Designing a minibinder against an NYN domain

The target is an NYN domain-containing protein from Alphaproteobacteria, and the sequence shown may be just one domain of it.

Target sequence: MVNINSQDRIGLFIDGSNLYAAARALAFDIDYKRLLDAFAEKGRLIRAFYYTALIEDQEYSPIRPLVDWLDYNGYTMVTKPAKEFTDSMGRRKIKGNMDIELAVDMIEMAPVLDHVVLFSGDGDFRRLVEAVQRKGLLVSVVSTVRSQPPTK

The starting binder has 94 residues: DDDGLLALLITQIRYDPRRRRFRVVRVRIIFFREPGRRGSEEALERQVRALAREIKRQRRELGARFARRIEVVAADLSEAEARRARRLLRRLLR

Here is the predicted structure of the unmutated complex.
Amino acid sequence: MVNINSQDRIGLFIDGSNLYAAARALAFDIDYKRLLDAFAEKGRLIRAFYYTALIEDQEYSPIRPLVDWLDYNGYTMVTKPAKEFTDSMGRRKIKGNMDIELAVDMIEMAPVLDHVVLFSGDGDFRRLVEAVQRKGLLVSVVSTVRSQPPTK
Amino acid sequence: DDDGLLALLITQIRYDPRRRRFRVVRVRIIFFREPGRRGSEEALERQVRALAREIKRQRRELGARFARRIEVVAADLSEAEARRARRLLRRLLR
Repeated sequence: MVNINSQDRIGLFIDGSNLYAAARALAFDIDYKRLLDAFAEKGRLIRAFYYTALIEDQEYSPIRPLVDWLDYNGYTMVTKPAKEFTDSMGRRKIKGNMDIELAVDMIEMAPVLDHVVLFSGDGDFRRLVEAVQRKGLLVSVVSTVRSQPPTK
Repeated sequence: DDDGLLALLITQIRYDPRRRRFRVVRVRIIFFREPGRRGSEEALERQVRALAREIKRQRRELGARFARRIEVVAADLSEAEARRARRLLRRLLR
């Protein structure tokens, strides 16, 4: 009988910008402690990485208290400066994704993991998943689902 | 407006590099609720219907490569709510 293995070594890899944006769109404040607990019940949680770009020139950053909390409470925070641009129409644009940082960390952690859990909203992660699975790891992908479709 | 209910759809996948395609081998759903929010049957039903739509979309895309069994994890649901969600989801996915 194949054992559903509570001994699996699990790594969480969270694209925080996508998850944070989804939570804000739902007006929902995610309980990241309970998120960790839900995955820890399924095996041994080795590491939880949270990836976010931080806007350099911002008087107010609603994500900074979360980043500080996560860092203090067992997440491995991976951040880099993001640049906010204003286009010629006055619209704000943000530049700074973390796909490379996430991919490098996942590949480097693979030898000590059995199962990777990837939180990604826009997921051009196909090549990464292929590489990880060639190393013998299981991959789970997490997405959010809204209770209603957006109205027009 | 969603009564503080968030659903996460968790798909465990396996990539077959010889055939260059993914297979979904396990599907789990976790519900989270904002602390202090009361559950309502209407909000849960709306979330389950949204989940059913997304699962149907993935089934159409993947066909036999999509797992048939879907596990509801009752992280922030009562046992009664979890049973209701499972029953409704099974009905919708028939």

The site centres on the target's V139 to S143 strand, which pairs with the binder's first strand. Around it lie helices bearing L26, R34, F39 and R126 to Q133, and loops bearing F28 and T144 to S147.

Every structure and outcome here is computed, not measured. Mutations are always in the binder, and each mutant is compared with the reference, the best design so far.

Q: Is R14S+I30V+D76N predicted to be better, worse or tied?

A: Far worse. No reliable pose emerges. In the reference, binder R14 only grazes target Q133 and binder I30 has no steady partner, but loop residue D76 forms a salt bridge with target R34. Removing that charge is a plausible cause, though it is not tested alone.

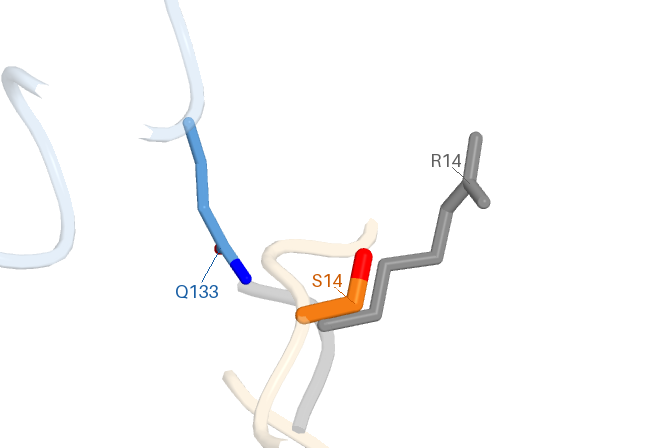
R14S near target Q133, with the mutant laid onto the earlier pose; close-ups show old side chains in gray, new ones in orange and target residues in blue. In every panel, a dashed line is a polar contact in that particular model; the description keeps to bonds found in a majority of the models.

Q: Does G4F+A7F+Y15V help, hurt or leave predicted binding unchanged?

A: It hurts. Binder F4 skims target F28, just as glycine does. In the first strand, F7 loses the backbone hydrogen bond to target V145, while V15 rests against target Q133 but gives up the tyrosine's hydrogen bond there and its contact with E130. Both ends of the strand appear to loosen.

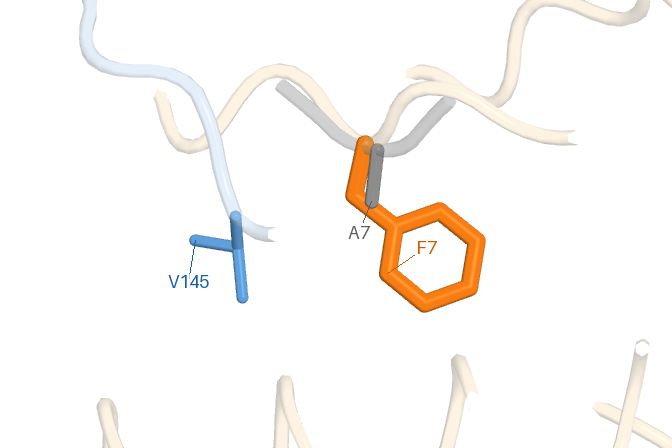
A7F beside target V145.

Q: Is L6D+L9Q+F22Y expected to increase affinity?

A: No, a large decrease is expected. The binder cannot be placed with confidence. In the reference, its L6 sits among target L26, F28, I30 and T144, its L9 pairs with the S143 backbone, and its F22 lies against R126 and V129. All three become more polar, and aspartate seems especially ill suited to the greasy pocket.

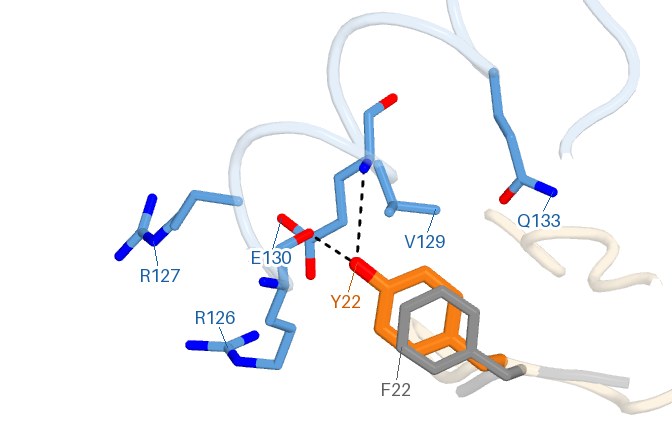
F22Y with target R126, R127, V129, E130 and Q133.

Q: Does L6E+E34D+R46Y make the binder less effective in the prediction?

A: Yes, far less effective. Again the pose is uncertain. Position 6 takes another acid, which would be costly to bury. Aspartate also shortens binder E34, which touches target F28 and hydrogen-bonds to the D29 backbone in the reference. Binder R46 has only slight contacts to lose.

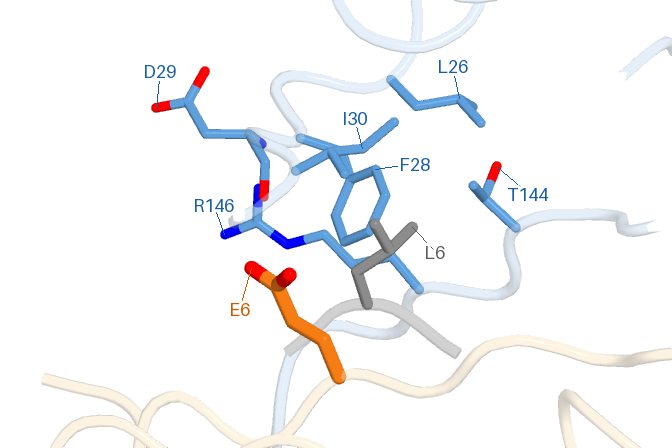
L6E with target L26, F28, D29, I30, T144 and R146.

Q: Is R26L+R46Y+Q47L predicted to hold the target as well as before?

A: No, less well. Binder position 26 loses a faint contact with target I4. On the first helix, Y46 and L47 settle against the target's V145 to Q148 loop, but leucine cannot make the glutamine's hydrogen bonds to that backbone. Binder I13, Y15 and F22 also lose contacts with the target's R126 to E130 stretch, which may outweigh the gains.

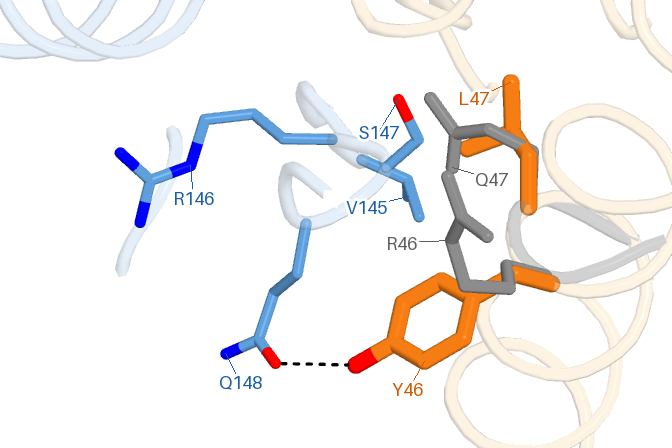
Q47L and R46Y beside target V145 to Q148, with the old binder laid onto the new pose.

Q: Which prediction fits I10V+Q47W+D76G: better, worse or tie?

A: Worse. Binder V10 keeps target V142 but loses F39, and W47 trades hydrogen bonds for nonpolar contact with target L26 and V145. G76 removes the salt bridge to target R34, which binder F32 and A75 also release. Losing that anchor may be the main cost.

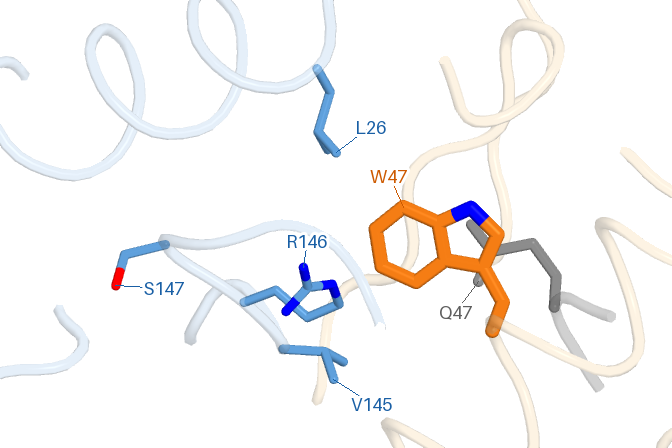
Q47W with target L26, V145, R146 and S147.

Q: Is G4F+R20T+A50I predicted to help, hurt or be neutral?

A: To hurt. Binder F4 only brushes target F28 and S147. T20, in the second strand, loses the backbone hydrogen bond to target R126, and helix residue I50 meets S147 more loosely than alanine does. The added bulk seems to find no pocket to fill.

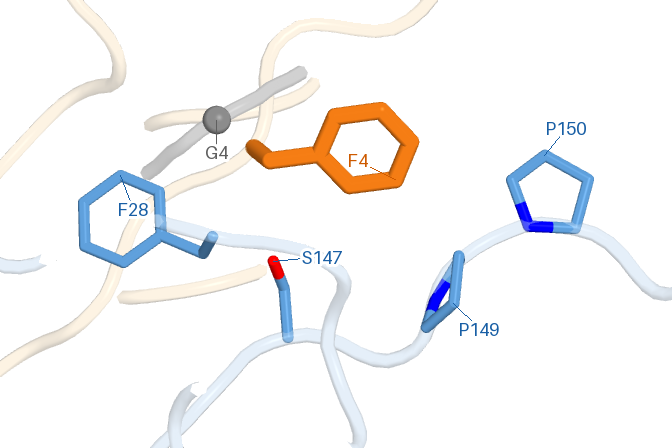
G4F near target F28, S147, P149 and P150.

Q: Should G4V+L9V+Y15N raise the predicted affinity?

A: No, a decrease is expected. Binder V4 gains contact with target F28, and V9 adds target V145 while keeping its strand pairing. N15 retains the backbone hydrogen bond to target Q133 but no longer covers E130. The missing aromatic ring is the likeliest explanation.

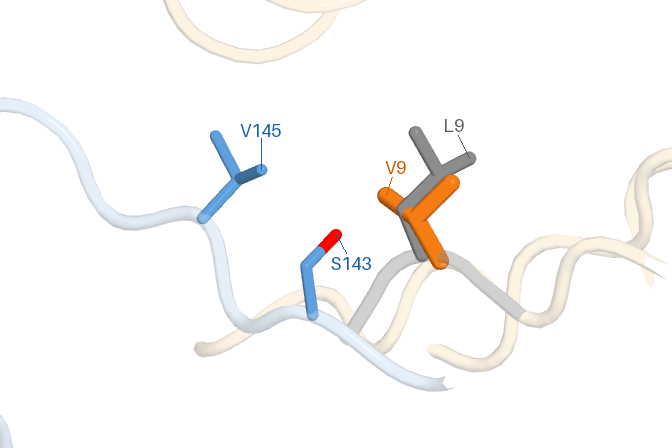
L9V beside target S143 and V145.

Q: Does R28A+E34R leave the binder less effective, as modelled?

A: Yes, less effective. Binder A28 removes a like-charge pairing with target K42, along with the packing there. Binder R34 finds no steady partner, so the contact with target F28 and the hydrogen bond to the D29 backbone disappear. Those losses apparently exceed any relief from repulsion.

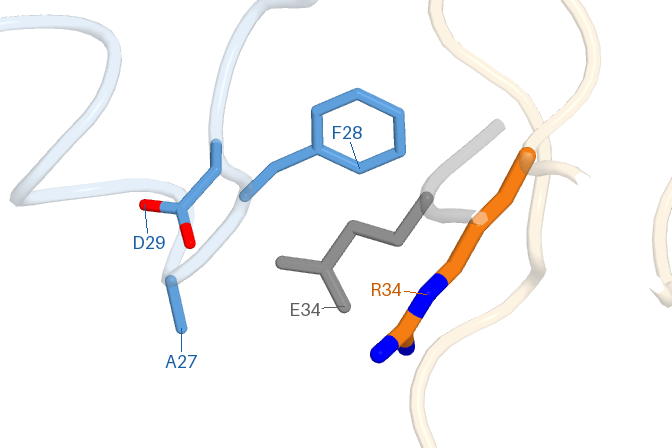
E34R near target A27, F28 and D29.

Q: Is I10L+T11Y+R28W expected to hold on as well as before?

A: No, less well. Binder L10 keeps target F39 and V142. Y11 keeps its backbone pairing with target V141 and leans on S143, but loses the threonine's extra hydrogen bond. W28 lies against target I4 and K42. Elsewhere, binder L6 and Q47 lose contacts with target T144 and S147, so the larger side chains may disturb the fit.

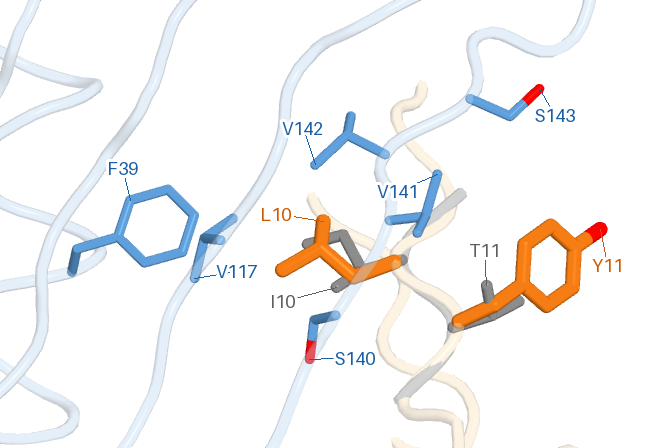
I10L and T11Y with target F39, V117 and S140 to S143.

Q: Is L6F+A75R predicted to be better, worse or tied?

A: Better. Binder F6 keeps the leucine's partners and also reaches target L19, suggesting that the pocket has room for a ring. In the binder's loop, R75 gives up a backbone hydrogen bond to target R34 and sits near that like charge, but lies across A38 and forms a salt bridge with E41. Either mutation could supply the gain, and both enter the new reference.

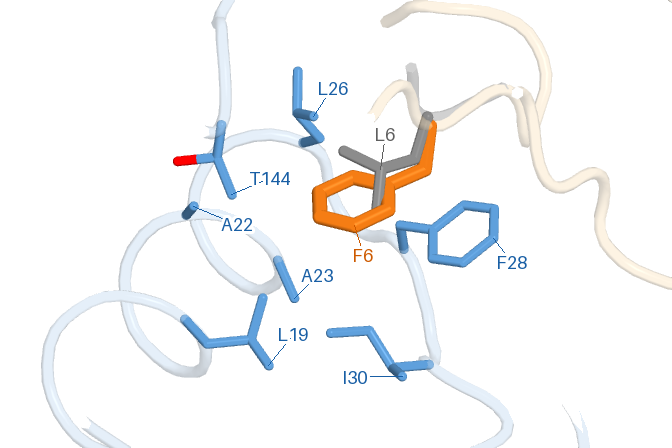
L6F among target L19, A22, A23, L26, F28, I30 and T144.

Q: Does Y15D+E34K help, hurt or leave predicted binding unchanged?

A: It hurts greatly. Binder D15 loses the hydrogen bond to target Q133 and the contact with E130, an acid that may repel it. K34 merely skims target A27 to D29, without the backbone hydrogen bond. Binder F6, V10's predecessor I10, and I13 also lose nonpolar partners, suggesting a wider loosening.

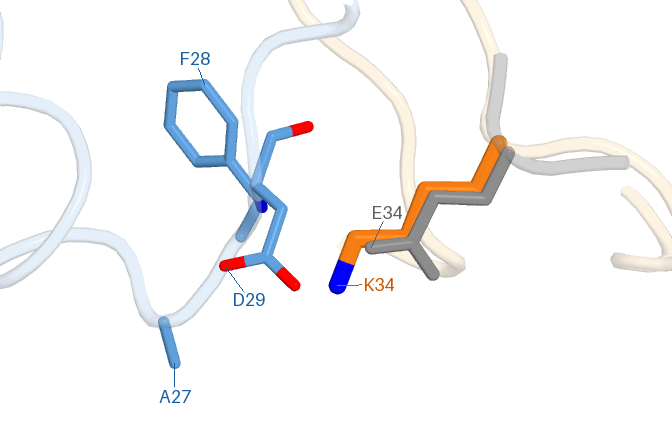
E34K near target A27, F28 and D29.

Q: Is E34Y+Q47N expected to increase affinity?

A: No, a large decrease is expected. Binder Y34 touches target F28 and hydrogen-bonds to its backbone instead of that of D29, while N47 rests on target S147. The pose shifts, and binder F6 loses target L19, L26 and I30. The new contacts seem poor compensation for that pocket.

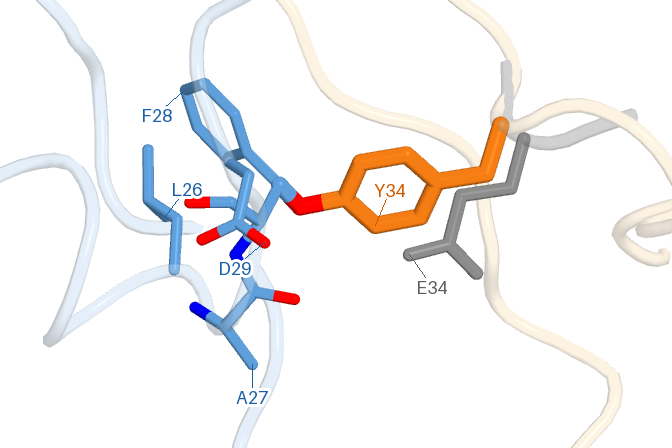
E34Y beside target L26 to D29, with the old binder laid onto the new pose.

Q: Does R28Y+R75Y make the binder less effective in the prediction?

A: Yes, far less effective. Binder Y28 escapes the like charge of target K42 but finds no lasting contact. Y75 lies against target R34, giving up A38 and the E41 salt bridge, and binder F32 loses target F28. This suggests that the charge at position 75 is useful.

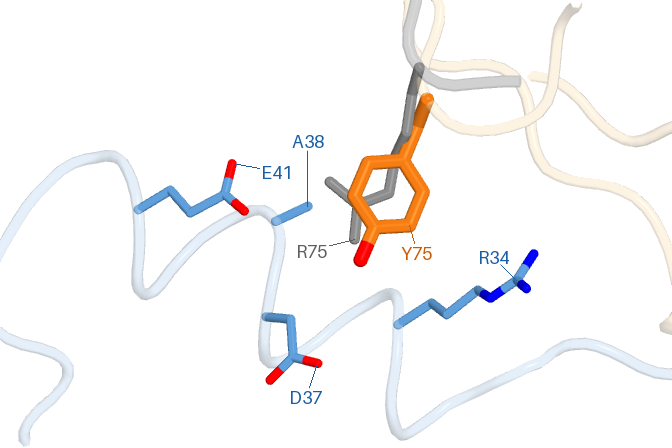
R75Y with target R34, D37, A38 and E41.

Q: Is D2P+I10V+E34Q predicted to hold the target as well as before?

A: Yes, and even better. Binder P2 drops a hydrogen bond to target S147, while V10 retains both F39 and V142. Q34 keeps the hydrogen bond to the target's D29 backbone and rests against that residue, plausibly helped by shedding a negative charge beside an acid. Binder L8 and I30 also reach target F39. The credit cannot be divided, and all three mutations join the reference.

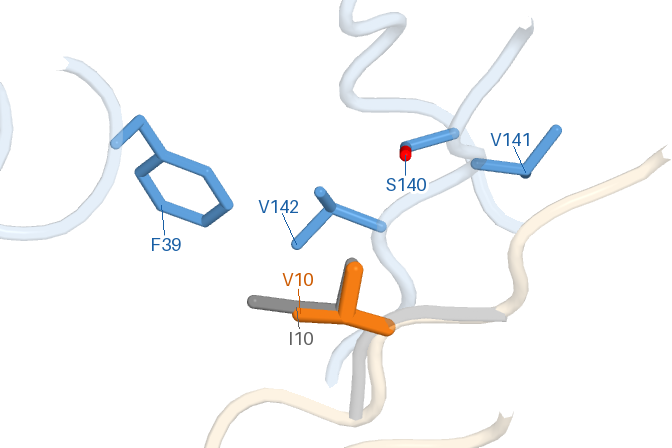
I10V with target F39, S140, V141 and V142.

Q: Which prediction fits L5Q+R57L: better, worse or tie?

A: Far worse. In the reference, binder L5 only grazes target L26 and F28, and R57 grazes G121. Q5 still brushes F28, and L57 has no steady partner. Binder F6 loses target A22 and A23, and L8 loses F39, but these changes do not clearly explain so large a drop.

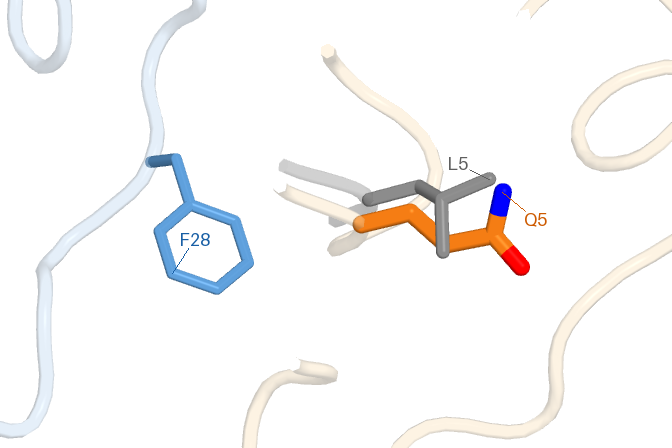
L5Q near target F28.

Q: Is D1S+T11L+Q47W predicted to help, hurt or be neutral?

A: To help. Binder S1 and L11 preserve their backbone hydrogen bonds to target L26 and V141. Where this reference's Q47 makes only glancing contact, W47 spreads across target L26, V145, R146 and S147, a likely source of the gain. Q47W and I10V both appear in an earlier losing mutant, so D76G or the different background may explain that loss. All three mutations are kept.

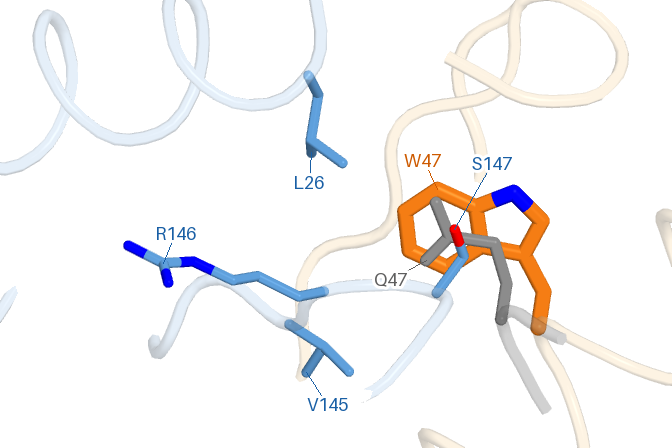
Q47W with target L26, V145, R146 and S147.

The best design overall carries D1S+D2P+L6F+I10V+T11L+E34Q+Q47W+A75R. It is predicted to bind far better than the start, and its modelled interface is confident.

Final sequence: SPDGLFALLVLQIRYDPRRRRFRVVRVRIIFFRQPGRRGSEEALERWVRALAREIKRQRRELGARFARRIEVVARDLSEAEARRARRLLRRLLR

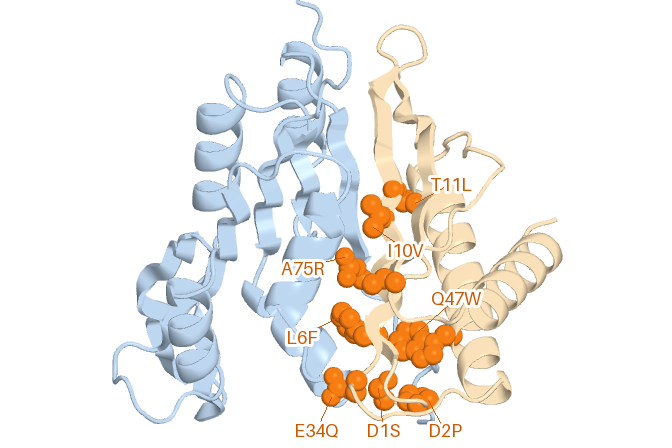
The final complex, with the target pale blue, the binder pale orange and the side chains that differ from the start as orange spheres.

The predictions favor a binder strand whose backbone, at positions 9, 11 and 13, pairs with target S143, V141 and V139. Nonpolar side chains surround this pairing: phenylalanine at binder position 6 for the target's L19, L26, F28 and I30 pocket, aliphatic residues at 8 and 10 for target F39 and V142, and isoleucine at 13 for target V129. Binder Y15 and F22 cover the target's R126 to Q133 helix, F32 covers target F28 and L35, and W47 covers the target's V145 loop.

At the rim, the predictions favor glutamine at binder position 34 for the target's D29 backbone, arginine at 75 for target E41, and aspartate at 76 for target R34. They disfavor mutants that put an acid at position 6, shrink Y15, remove either salt bridge, or place a basic or aromatic residue at 34. Because every mutation comes with others, these preferences remain inferences.